The target is a FadR family transcriptional regulator from Alphaproteobacteria. Its site is a patch of helices and loops, approached by a 121-residue nanobody (VHH).

Target sequence: MIPDQQDELLKTRTPLETEGEDPQLVATRGANSITSRLKRAIESGVYSDGDQLPPERQLAVAFGTARSTIRKALDQLELKGLVVRRVGSGTFVSYQGPVQDTMSDVTDLISPLQLIEARIAIEPSMARLAALHASARDLDAIESILLRIEATNGDQDLFTKLDSELHLAIARCSRNPLLYRLYQHINTVRNHAQWEQMKQIILVKEKIDIYNQQHRAIFEALKMRDHATAADLIARHLETARQDLVGADSI

Starting nanobody sequence: EVQLVESGGGLVQAGGFLRLSCELRGSIFSINNMAWFRQAPGKEREFVAGMDDETLYSEFVKGRFTISRDNAKSTVYLQMSSLKPEDTAIYFCARIRGNLILPLGEPYTYWGRGTQVTVSS

Structure prediction before any mutation:
């Protein structure tokens, strides 16, 4: 390639700065297109709730556009409630999806045992998919939750809240928005009053320690991309929980 | 076990053409979300072309490269023409979850081993 053609390529690479169009109108059109593509990425689960988007400079290079255009696209996503901007920290996805509480009628009818049976049917497959599809950022997010749950120091309410977040994060790592949505409904049922009674009986310190050891083993299998082991370990974890429910109910 | 297998690389003179192929093995899903990236020695991996419901091309290859697919063979193609020495790189096939292509490598979860393309002057 001759130097003259490099100059032509450089001119072509920066047409936004030299075009005769209204710069503000062009930026708005470009920003709308980029907003639409990033919105689709968020809604389809390419970027999940809590994920950090790449920095503005990196997005500008990737999309072949000016930083100001990327900033406008991110502002549009923020106005739509799809991201939150944290000064100095970046842009984070905030998307739960259009969740209707269609499960509210069923919540009062489901026992803790029926809930764990549903989880046994679903979560091993979610763990398998999570091992196959999780990004490095996804694994960092799971580990962050895991460190917090391990630090609960016997607080049953905090453990329960963080446990539900951990399993939901695994479901999100399946990168299947339908499965993520289904698990959100499972979490709605988990917070029912019947569970509150049973957790006081089950979640003694020794049992919490066992669950945390199981959580760590599951995470290590996810990190190793060992999908068969991840599925097996989560099934065994849930079976431990099922046995504890049966034992507590008998007493 | 999902596997991406690239082929079709090689040595070609400037102005020439090559067709790269990437076969998706071990998946029962369609190939709706495949992309090509490339990495020259000492440089970062960069987006070349991708296909979902639409096609997306980097500005460096627009008009010279064409991405296509054969769903029956679970194969995505990159037809490369008007090749330049600057196109010399290892070309990687990549798959992203979802029905969407992004010109960023970070969201892609499956990568091939790559195929070398060398364009001599």
């Amino acid at each position: 390639m001759i130097p003259d053609q490099q100059d032509e390529l450089l001119k072509t690479r920066t047409p936004l700065e030299t075009e005769g169009e209204d710069p503000q109108l062009v930026a708005t059109r470009g920003a709308n297109s980029i907003t639409s593509r990033l919105k689709r990425a968020i809604e389809s689960g390419v970027y999940s709730d809590g994920d950090q988007l790449p920095p503005e400079r990196q997005l500008a290079v990737a999309f072949g556009t000016a930083r100001s255009t990327i900033r406008k696209a991110l502002d549009q996503l923020e106005l739509k409630g799809l991201v939150v901007r944290r000064v100095g920290s970046g842009t984070f996805v905030s998307y739960q999806g259009p969740v209707q509480d269609t499960m509210s009628d069923v919540t009062d009818l489901i026992s803790p045992l029926q809930l764990i049976e549903a989880r046994i049917a679903i979560e091993p497959s979610m763990a398998r998919l999570a091992a196959l599809h999780a990004s490095a950022r996804d694994l960092d997010a799971i580990e962050s939750i895991l460190l917090r749950i391990e630090a609960t120091n016997g607080d049953q309410d905090l453990f329960t809240k963080l446990d539900s977040e951990l399993h939901l994060a695994i479901a999100r790592c399946s990168r299947n928005p339908l499965l993520y949505r289904l698990y959100q409904h499972i979490n709605t049922v988990r917070n029912h009053a019947q569970w509150e009674q049973m957790k006081q009986i089950i979640l003694v310190k020794e049992k919490i320690d066992i669950y945390n050891q199981q959580h760590r083993a599951i995470f290590e299998a996810l990190k190793m991309r060992d999908h068969a082991t991840a599925a097996d370990l989560i099934a065994r974890h849930l079976e431990t929980a099922r046995q504890d429910l049966v034992g507590a109910d008998s007493i | 076990e999902v596997q991406l297998v690239e082929s079709g690389g090689g040595l070609v003179q400037a102005g020439g053409f090559l067709r790269l192929s990437c076969e998706l093995r071990g998946s029962i899903f369609s190939i709706n979300n495949m992309a090509w990236f490339r990495q020259a020695p000492g440089k970062e991996r960069e987006f070349v072309a991708g296909m979902d419901d639409e096609t997306l091309y980097s500005e460096f290859v627009k008009g010279r490269f064409t991405i296509s697919r054969d769903n029956a063979k679970s194969t995505v193609y990159l037809q490369m023409s008007s090749l330049k020495p600057e196109d010399t790189a290892i070309y990687f096939c990549a798959r992203i979850r979802g029905n969407l292509i992004l010109p960023l490598g970070e969201p892609y979860t499956y990568w091939g081993r790559g195929t070398q393309v060398t364009v001599s002057s």

Residues are numbered sequentially along each chain, not by an antibody scheme. The target offers the positive charges of Arg37 and Arg40 beside a largely nonpolar surface that includes Ala41, Val46, Tyr47, Pro54, Ala62 and Phe63. The starting binder meets it mainly through CDR3, with acidic residues from CDR2. Every structure and binding effect described here is a computational prediction, not a measurement. Each design is made from, and compared with, the best design so far, called the template.

The p.Asp52Ser mutation replaces a binder CDR2 aspartate that forms a salt bridge with target Arg37. In this variant, predicted recognition of the target is poorer than in the template. No reliable pose emerges, but the likely cost is the lost charge, which a neutral hydroxyl cannot replace.

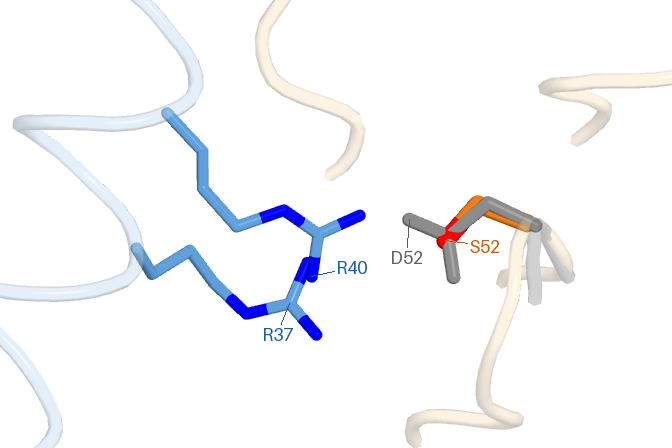
The p.Asp52Ser variant is laid onto the template pose near target Arg37 and Arg40, with the old side chain gray, the new one orange and target residues blue. In every panel, a dashed line is a polar contact in that particular model; the text counts only contacts that most of the models share.

In CDR3, p.Leu102Phe enlarges a binder leucine that rests against target Arg37 and Tyr47. After this mutation, the computed affinity is lower. The variant cannot be placed with confidence; a rigid aromatic ring may fit this space less well than leucine.

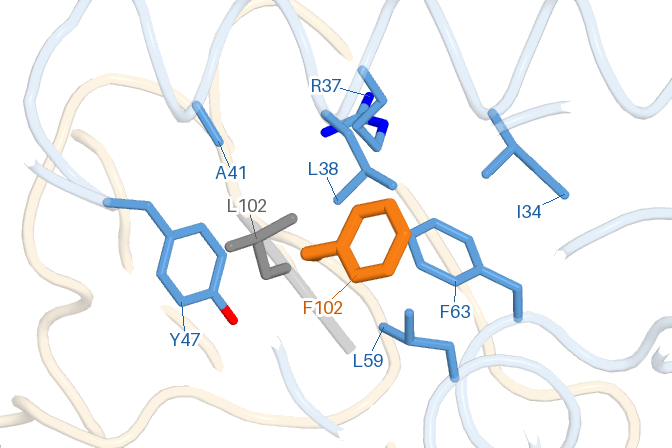
The p.Leu102Phe variant is laid onto the template pose among target Arg37, Leu38, Ala41 and Tyr47.

The p.Ile101Trp mutation alters a CDR3 residue whose backbone hydrogen-bonds to target Arg37. Predicted affinity is reduced, and the new contacts are uncertain. Tryptophan retains the same backbone groups, so its shape may instead disturb the loop that presents them.

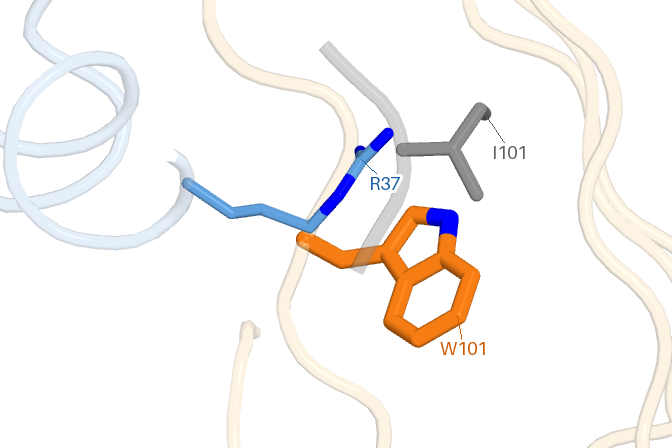
The p.Ile101Trp variant is laid onto the template pose beside target Arg37.

With p.Leu100Pro, proline replaces a CDR3 leucine lying against target Arg37, Arg40 and Ala41. The change is predicted to hurt binding and yields no dependable pose. Proline restricts the backbone and lacks an amide hydrogen, which could distort a segment whose neighboring residues both bond to the target through their backbones.

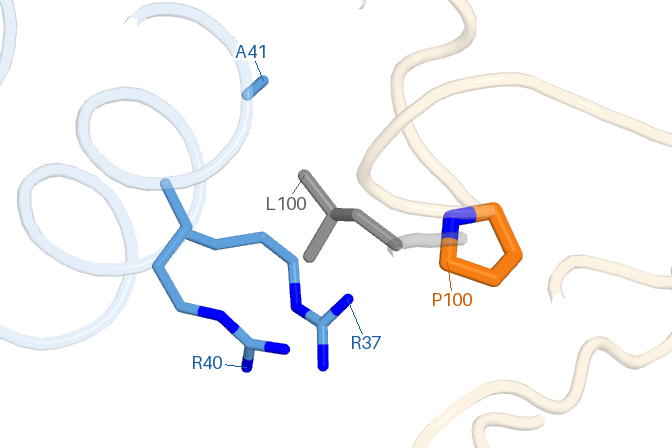
The p.Leu100Pro variant is laid onto the template pose near target Arg37, Arg40 and Ala41.

The design p.Ile101Asp + p.Pro107Ile changes the binder isoleucine that bonds to target Arg37 and a CDR3 proline that contacts target Val46 and Tyr47. This variant is expected to bind the target worse, and its placement is unresolved. A new charge in a nonpolar stretch or the loss of proline's rigidity could be responsible, but the two effects cannot be separated.

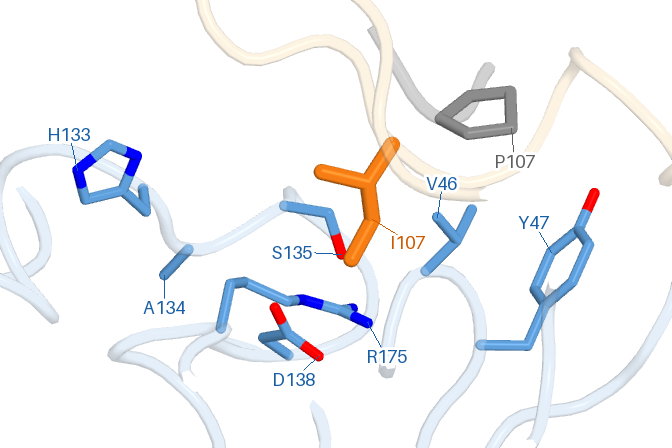
The p.Pro107Ile mutation is shown on the template pose near target Val46, Tyr47 and His133.

In p.Asn99Glu + p.Gly105Ala, both mutations fall in CDR3, where binder Asn99 makes a backbone hydrogen bond to target Arg40 and binder Gly105 has no consistent target contact. The prediction is a probable improvement, and this design becomes the template. The pose shifts, with Glu99 only grazing Arg40 and Ala105 making no lasting contact, so these contacts do not explain the gain. Long-range charge attraction or a stiffer loop might contribute, though neither mutation can be credited alone.

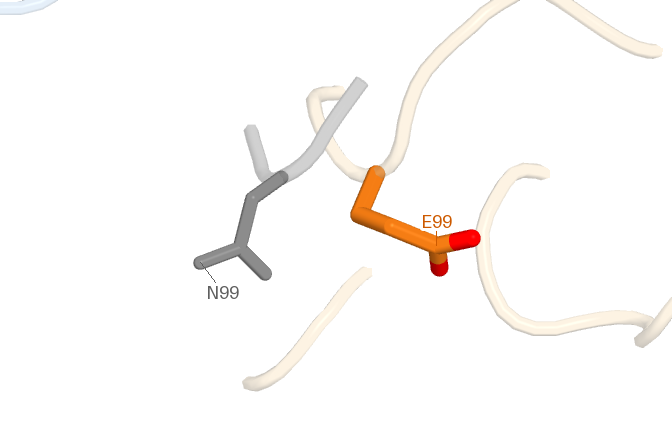
The p.Asn99Glu mutation is shown, with no target residue close enough to draw.

The p.Arg97Ser mutation shortens a CDR3 arginine that hydrogen-bonds to the backbones of target Ser44 and Arg175 and leans on target His133 and Arg175. In this variant, modelled recognition is poorer than in the template. Binder Ser97 touches only His133, with hydrogen bonds to its backbone and side chain. Serine probably lacks the reach to span the same parts of the target.

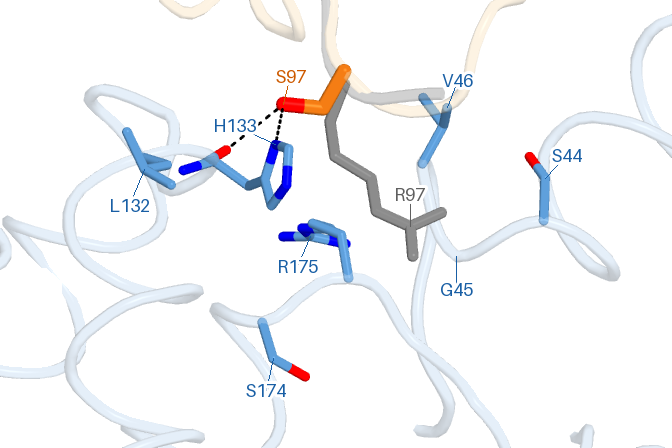
The p.Arg97Ser mutation is shown with target Ser44, Gly45, His133 and Arg175.

The p.Leu104Pro mutation replaces a CDR3 leucine in contact with target Ala62. After this change, the predicted affinity is far lower. No trustworthy pose is obtained; proline may both remove useful nonpolar surface and bend the loop unfavorably.

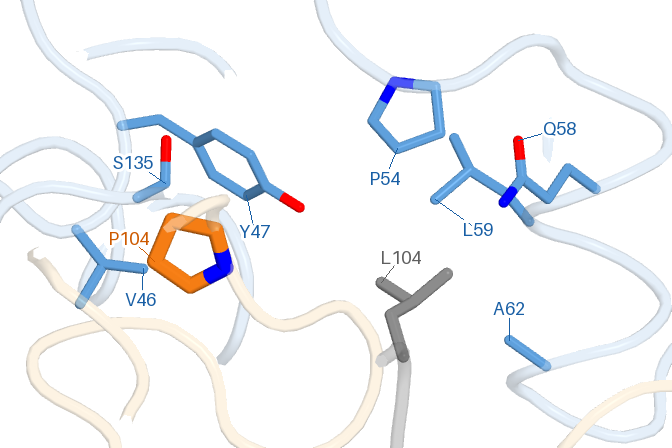
The p.Leu104Pro variant is laid onto the template pose near target Pro54, Gln58 and Ala62.

In CDR1, p.Ile28Trp introduces a large aromatic group where the binder has no persistent target contact. Computed affinity is improved, and the mutation joins the template. The pose shifts, yet binder Trp28 also lacks a stable partner on the target. Direct contacts do not account for the result, which may reflect a change in loop arrangement.

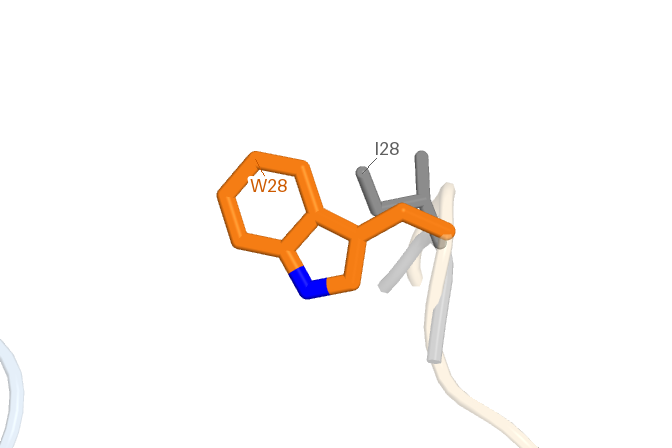
The p.Ile28Trp mutation is shown with the previous binder laid onto the new pose and no target residue near enough to draw.

The design p.Arg95Ile + p.Ile96Val alters the start of CDR3, where binder Arg95 has no regular target contact and binder Ile96 sits against target Val46. The change is predicted to hurt binding severely, leaving no credible pose. Valine may reach Val46 less well, or the arginine may support the loop from within the nanobody; neither mutation is tested alone.

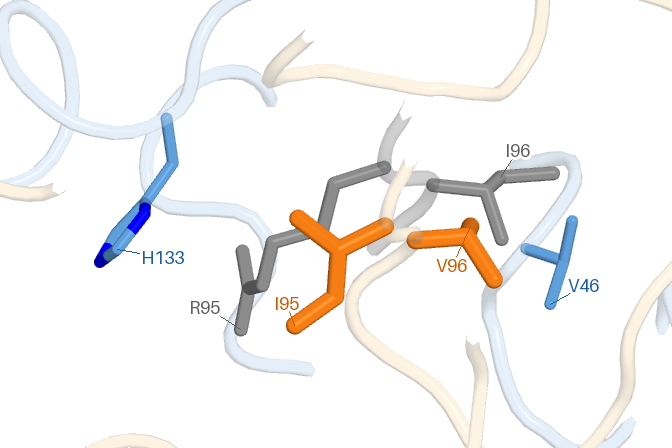
The mutations p.Arg95Ile + p.Ile96Val are shown with target Val46 and His133.

The p.Leu102Ser mutation puts a small polar residue in place of the binder leucine that now contacts target Arg37, Ala41 and Tyr47. The variant is expected to bind far worse and has no well-defined pose. Together with the phenylalanine result, this suggests a need for a medium-sized aliphatic side chain.

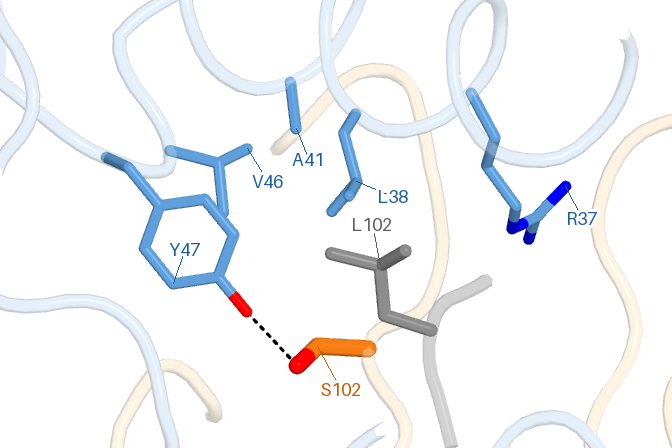
The p.Leu102Ser mutation is shown with target Arg37, Ala41 and Tyr47.

With p.Ile101Gly, the binder residue whose backbone bonds to target Arg37 loses its side chain. The prediction is a probable impairment, and a large one, with no reliable geometry. Tryptophan also fares poorly here, as does the pair containing aspartate, so the branched isoleucine may help hold the backbone in a bonding conformation.

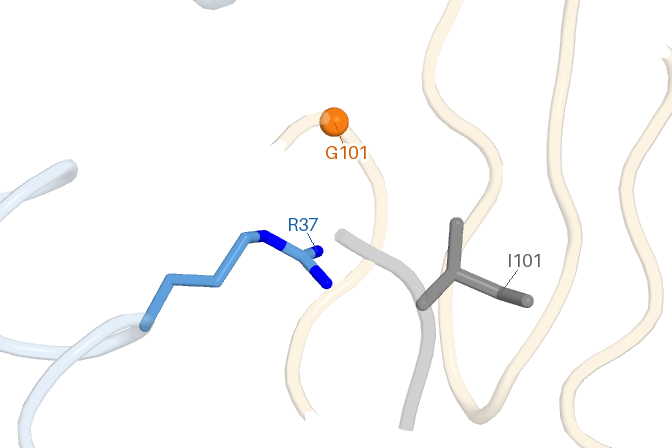
The p.Ile101Gly variant is laid onto the template pose beside target Arg37.

The design p.Arg97Tyr + p.Leu104Phe brings two aromatic rings into CDR3. Binder Arg97 currently lies against target His133 and Arg175, and binder Leu104 against target Pro54, Gln58, Leu59 and Ala62. In this variant, predicted recognition is far poorer than in the template. The contacts are unresolved, and either ring, or both, could be a poor fit.

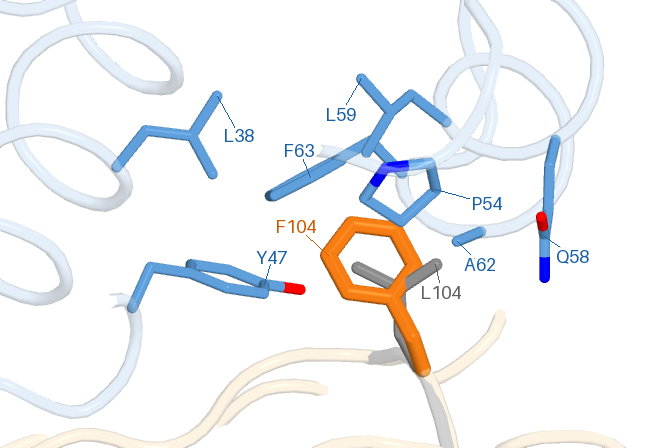
The p.Leu104Phe mutation is shown on the template pose among target Pro54, Gln58, Leu59 and Ala62.

In CDR2, p.Glu59Ser replaces a binder glutamate that touches target Gly64. After this mutation, the computed affinity is about the same, and the template is retained. In a shifted pose, binder Ser59 meets target Leu9, while binder Leu102 loses contact with target Arg37. These changes may offset each other, or this position may matter little.

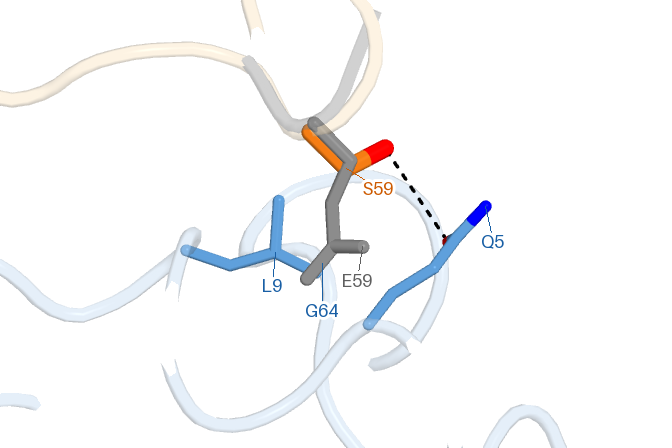
The p.Glu59Ser mutation is shown near target Gln5, Leu9 and Gly64, with the previous binder laid onto the new pose.

The p.Arg97Ser mutation is now made in the template carrying Trp28, where the binder arginine rests on target His133 and Arg175. Predicted affinity is greatly reduced. The pose moves, and binder Ser97 merely brushes target Val46. Lost reach is again a plausible cause, and the larger penalty suggests that a mutation's cost depends on its background.

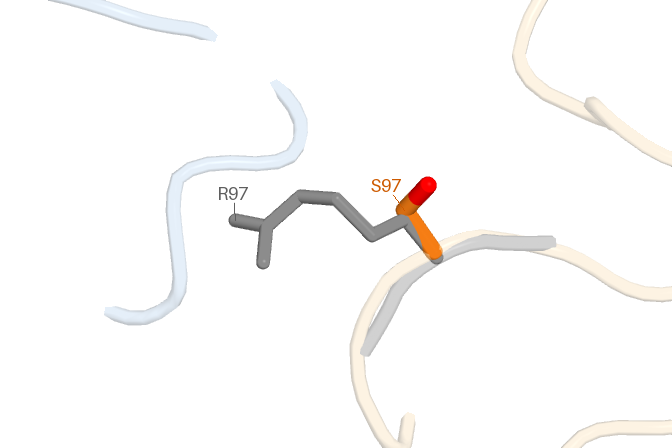
The p.Arg97Ser mutation is shown with the previous binder laid onto the new pose and no target residue within drawing range.

The p.Leu100Val mutation trims a CDR3 leucine that contacts target Arg40 and Ala41 in this template. The change is predicted to help binding and is carried forward. The pose adjusts, and binder Val100 touches target Arg37 as well as Arg40 and Ala41, as leucine does in the starting design. Valine may let the loop settle more closely, keeping nonpolar contact without the backbone restrictions of proline.

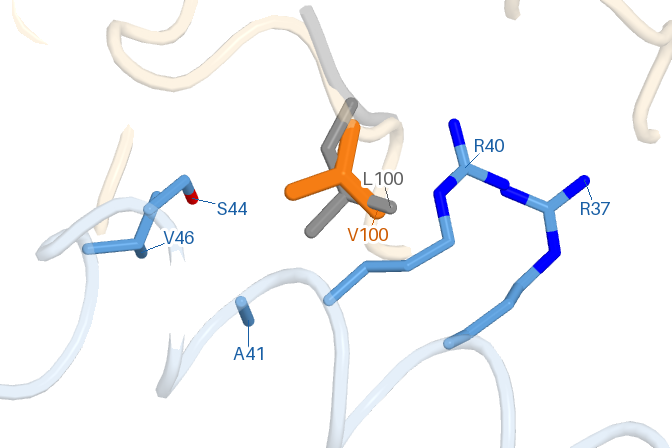
The p.Leu100Val mutation is shown near target Arg37, Arg40 and Ala41, with the previous binder laid onto the new pose.

With p.Arg97His, histidine replaces the binder arginine, which now hydrogen-bonds to the backbone of target Gly45. The variant is expected to bind the target worse. In an altered pose, binder His97 lies against target His133 and Arg175, hydrogen-bonding to the former and to the backbone of the latter. Binder Phe29 gains contact with target Leu132 and His133, and binder Glu106 forms a salt bridge with target Arg137. These additions do not explain the decline; arginine's length and charge may favor a better overall placement.

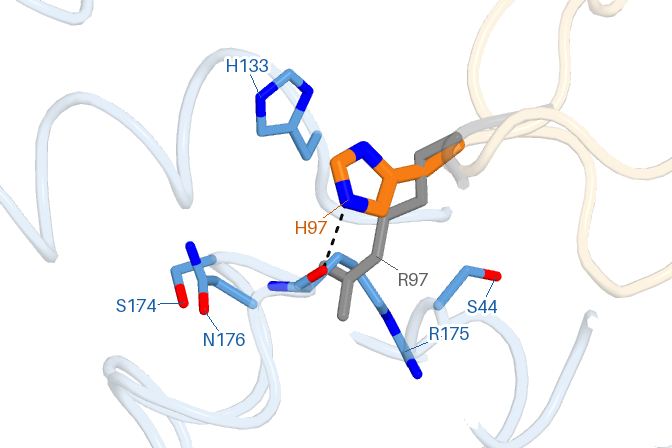
The p.Arg97His mutation is shown near target Ser44, His133 and Arg175, with the previous binder laid onto the new pose.

The best design overall is p.Ile28Trp + p.Asn99Glu + p.Leu100Val + p.Gly105Ala. It is predicted to bind far better than the starting nanobody, and its interface is modelled with moderate confidence.

Final nanobody sequence: EVQLVESGGGLVQAGGFLRLSCELRGSWFSINNMAWFRQAPGKEREFVAGMDDETLYSEFVKGRFTISRDNAKSTVYLQMSSLKPEDTAIYFCARIRGEVILPLAEPYTYWGRGTQVTVSS

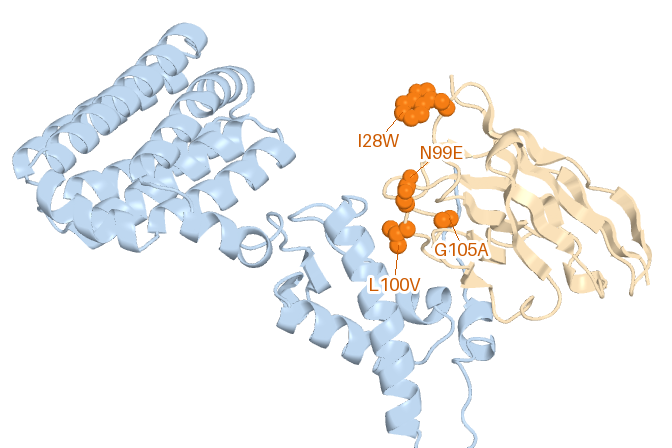
The whole final complex shows the target in pale blue and the binder in pale orange, with side chains that differ from the start as orange spheres.

The predictions favor a binder that pairs an acidic CDR2 with a largely aliphatic CDR3. In the best design, binder Asp52 forms salt bridges with target Arg37 and Arg40, joined by binder Glu54 at Arg37 and binder Asp53 at Arg40. The backbones of binder Glu99 and Ile101 bond to the same arginines. Nonpolar contact comes from binder Ile96 on target Val46, binder Val100 on target Arg37, Arg40 and Ala41, and binder Leu102 on target Tyr47. Binder Pro103 and Leu104 together cover target Pro54, Gln58, Ala62 and Phe63.

Among the binder residues tried, the predictions prefer arginine at 97, valine at 100, isoleucine at 101 and leucine at 102 and 104. They also favor Trp28 and the pair Glu99 and Ala105, for reasons the contacts leave unclear. They disfavor removing the charge at 52, placing proline at 100 or 104, replacing Arg97 even where new contacts appear, and making 101 or 102 either aromatic or very small.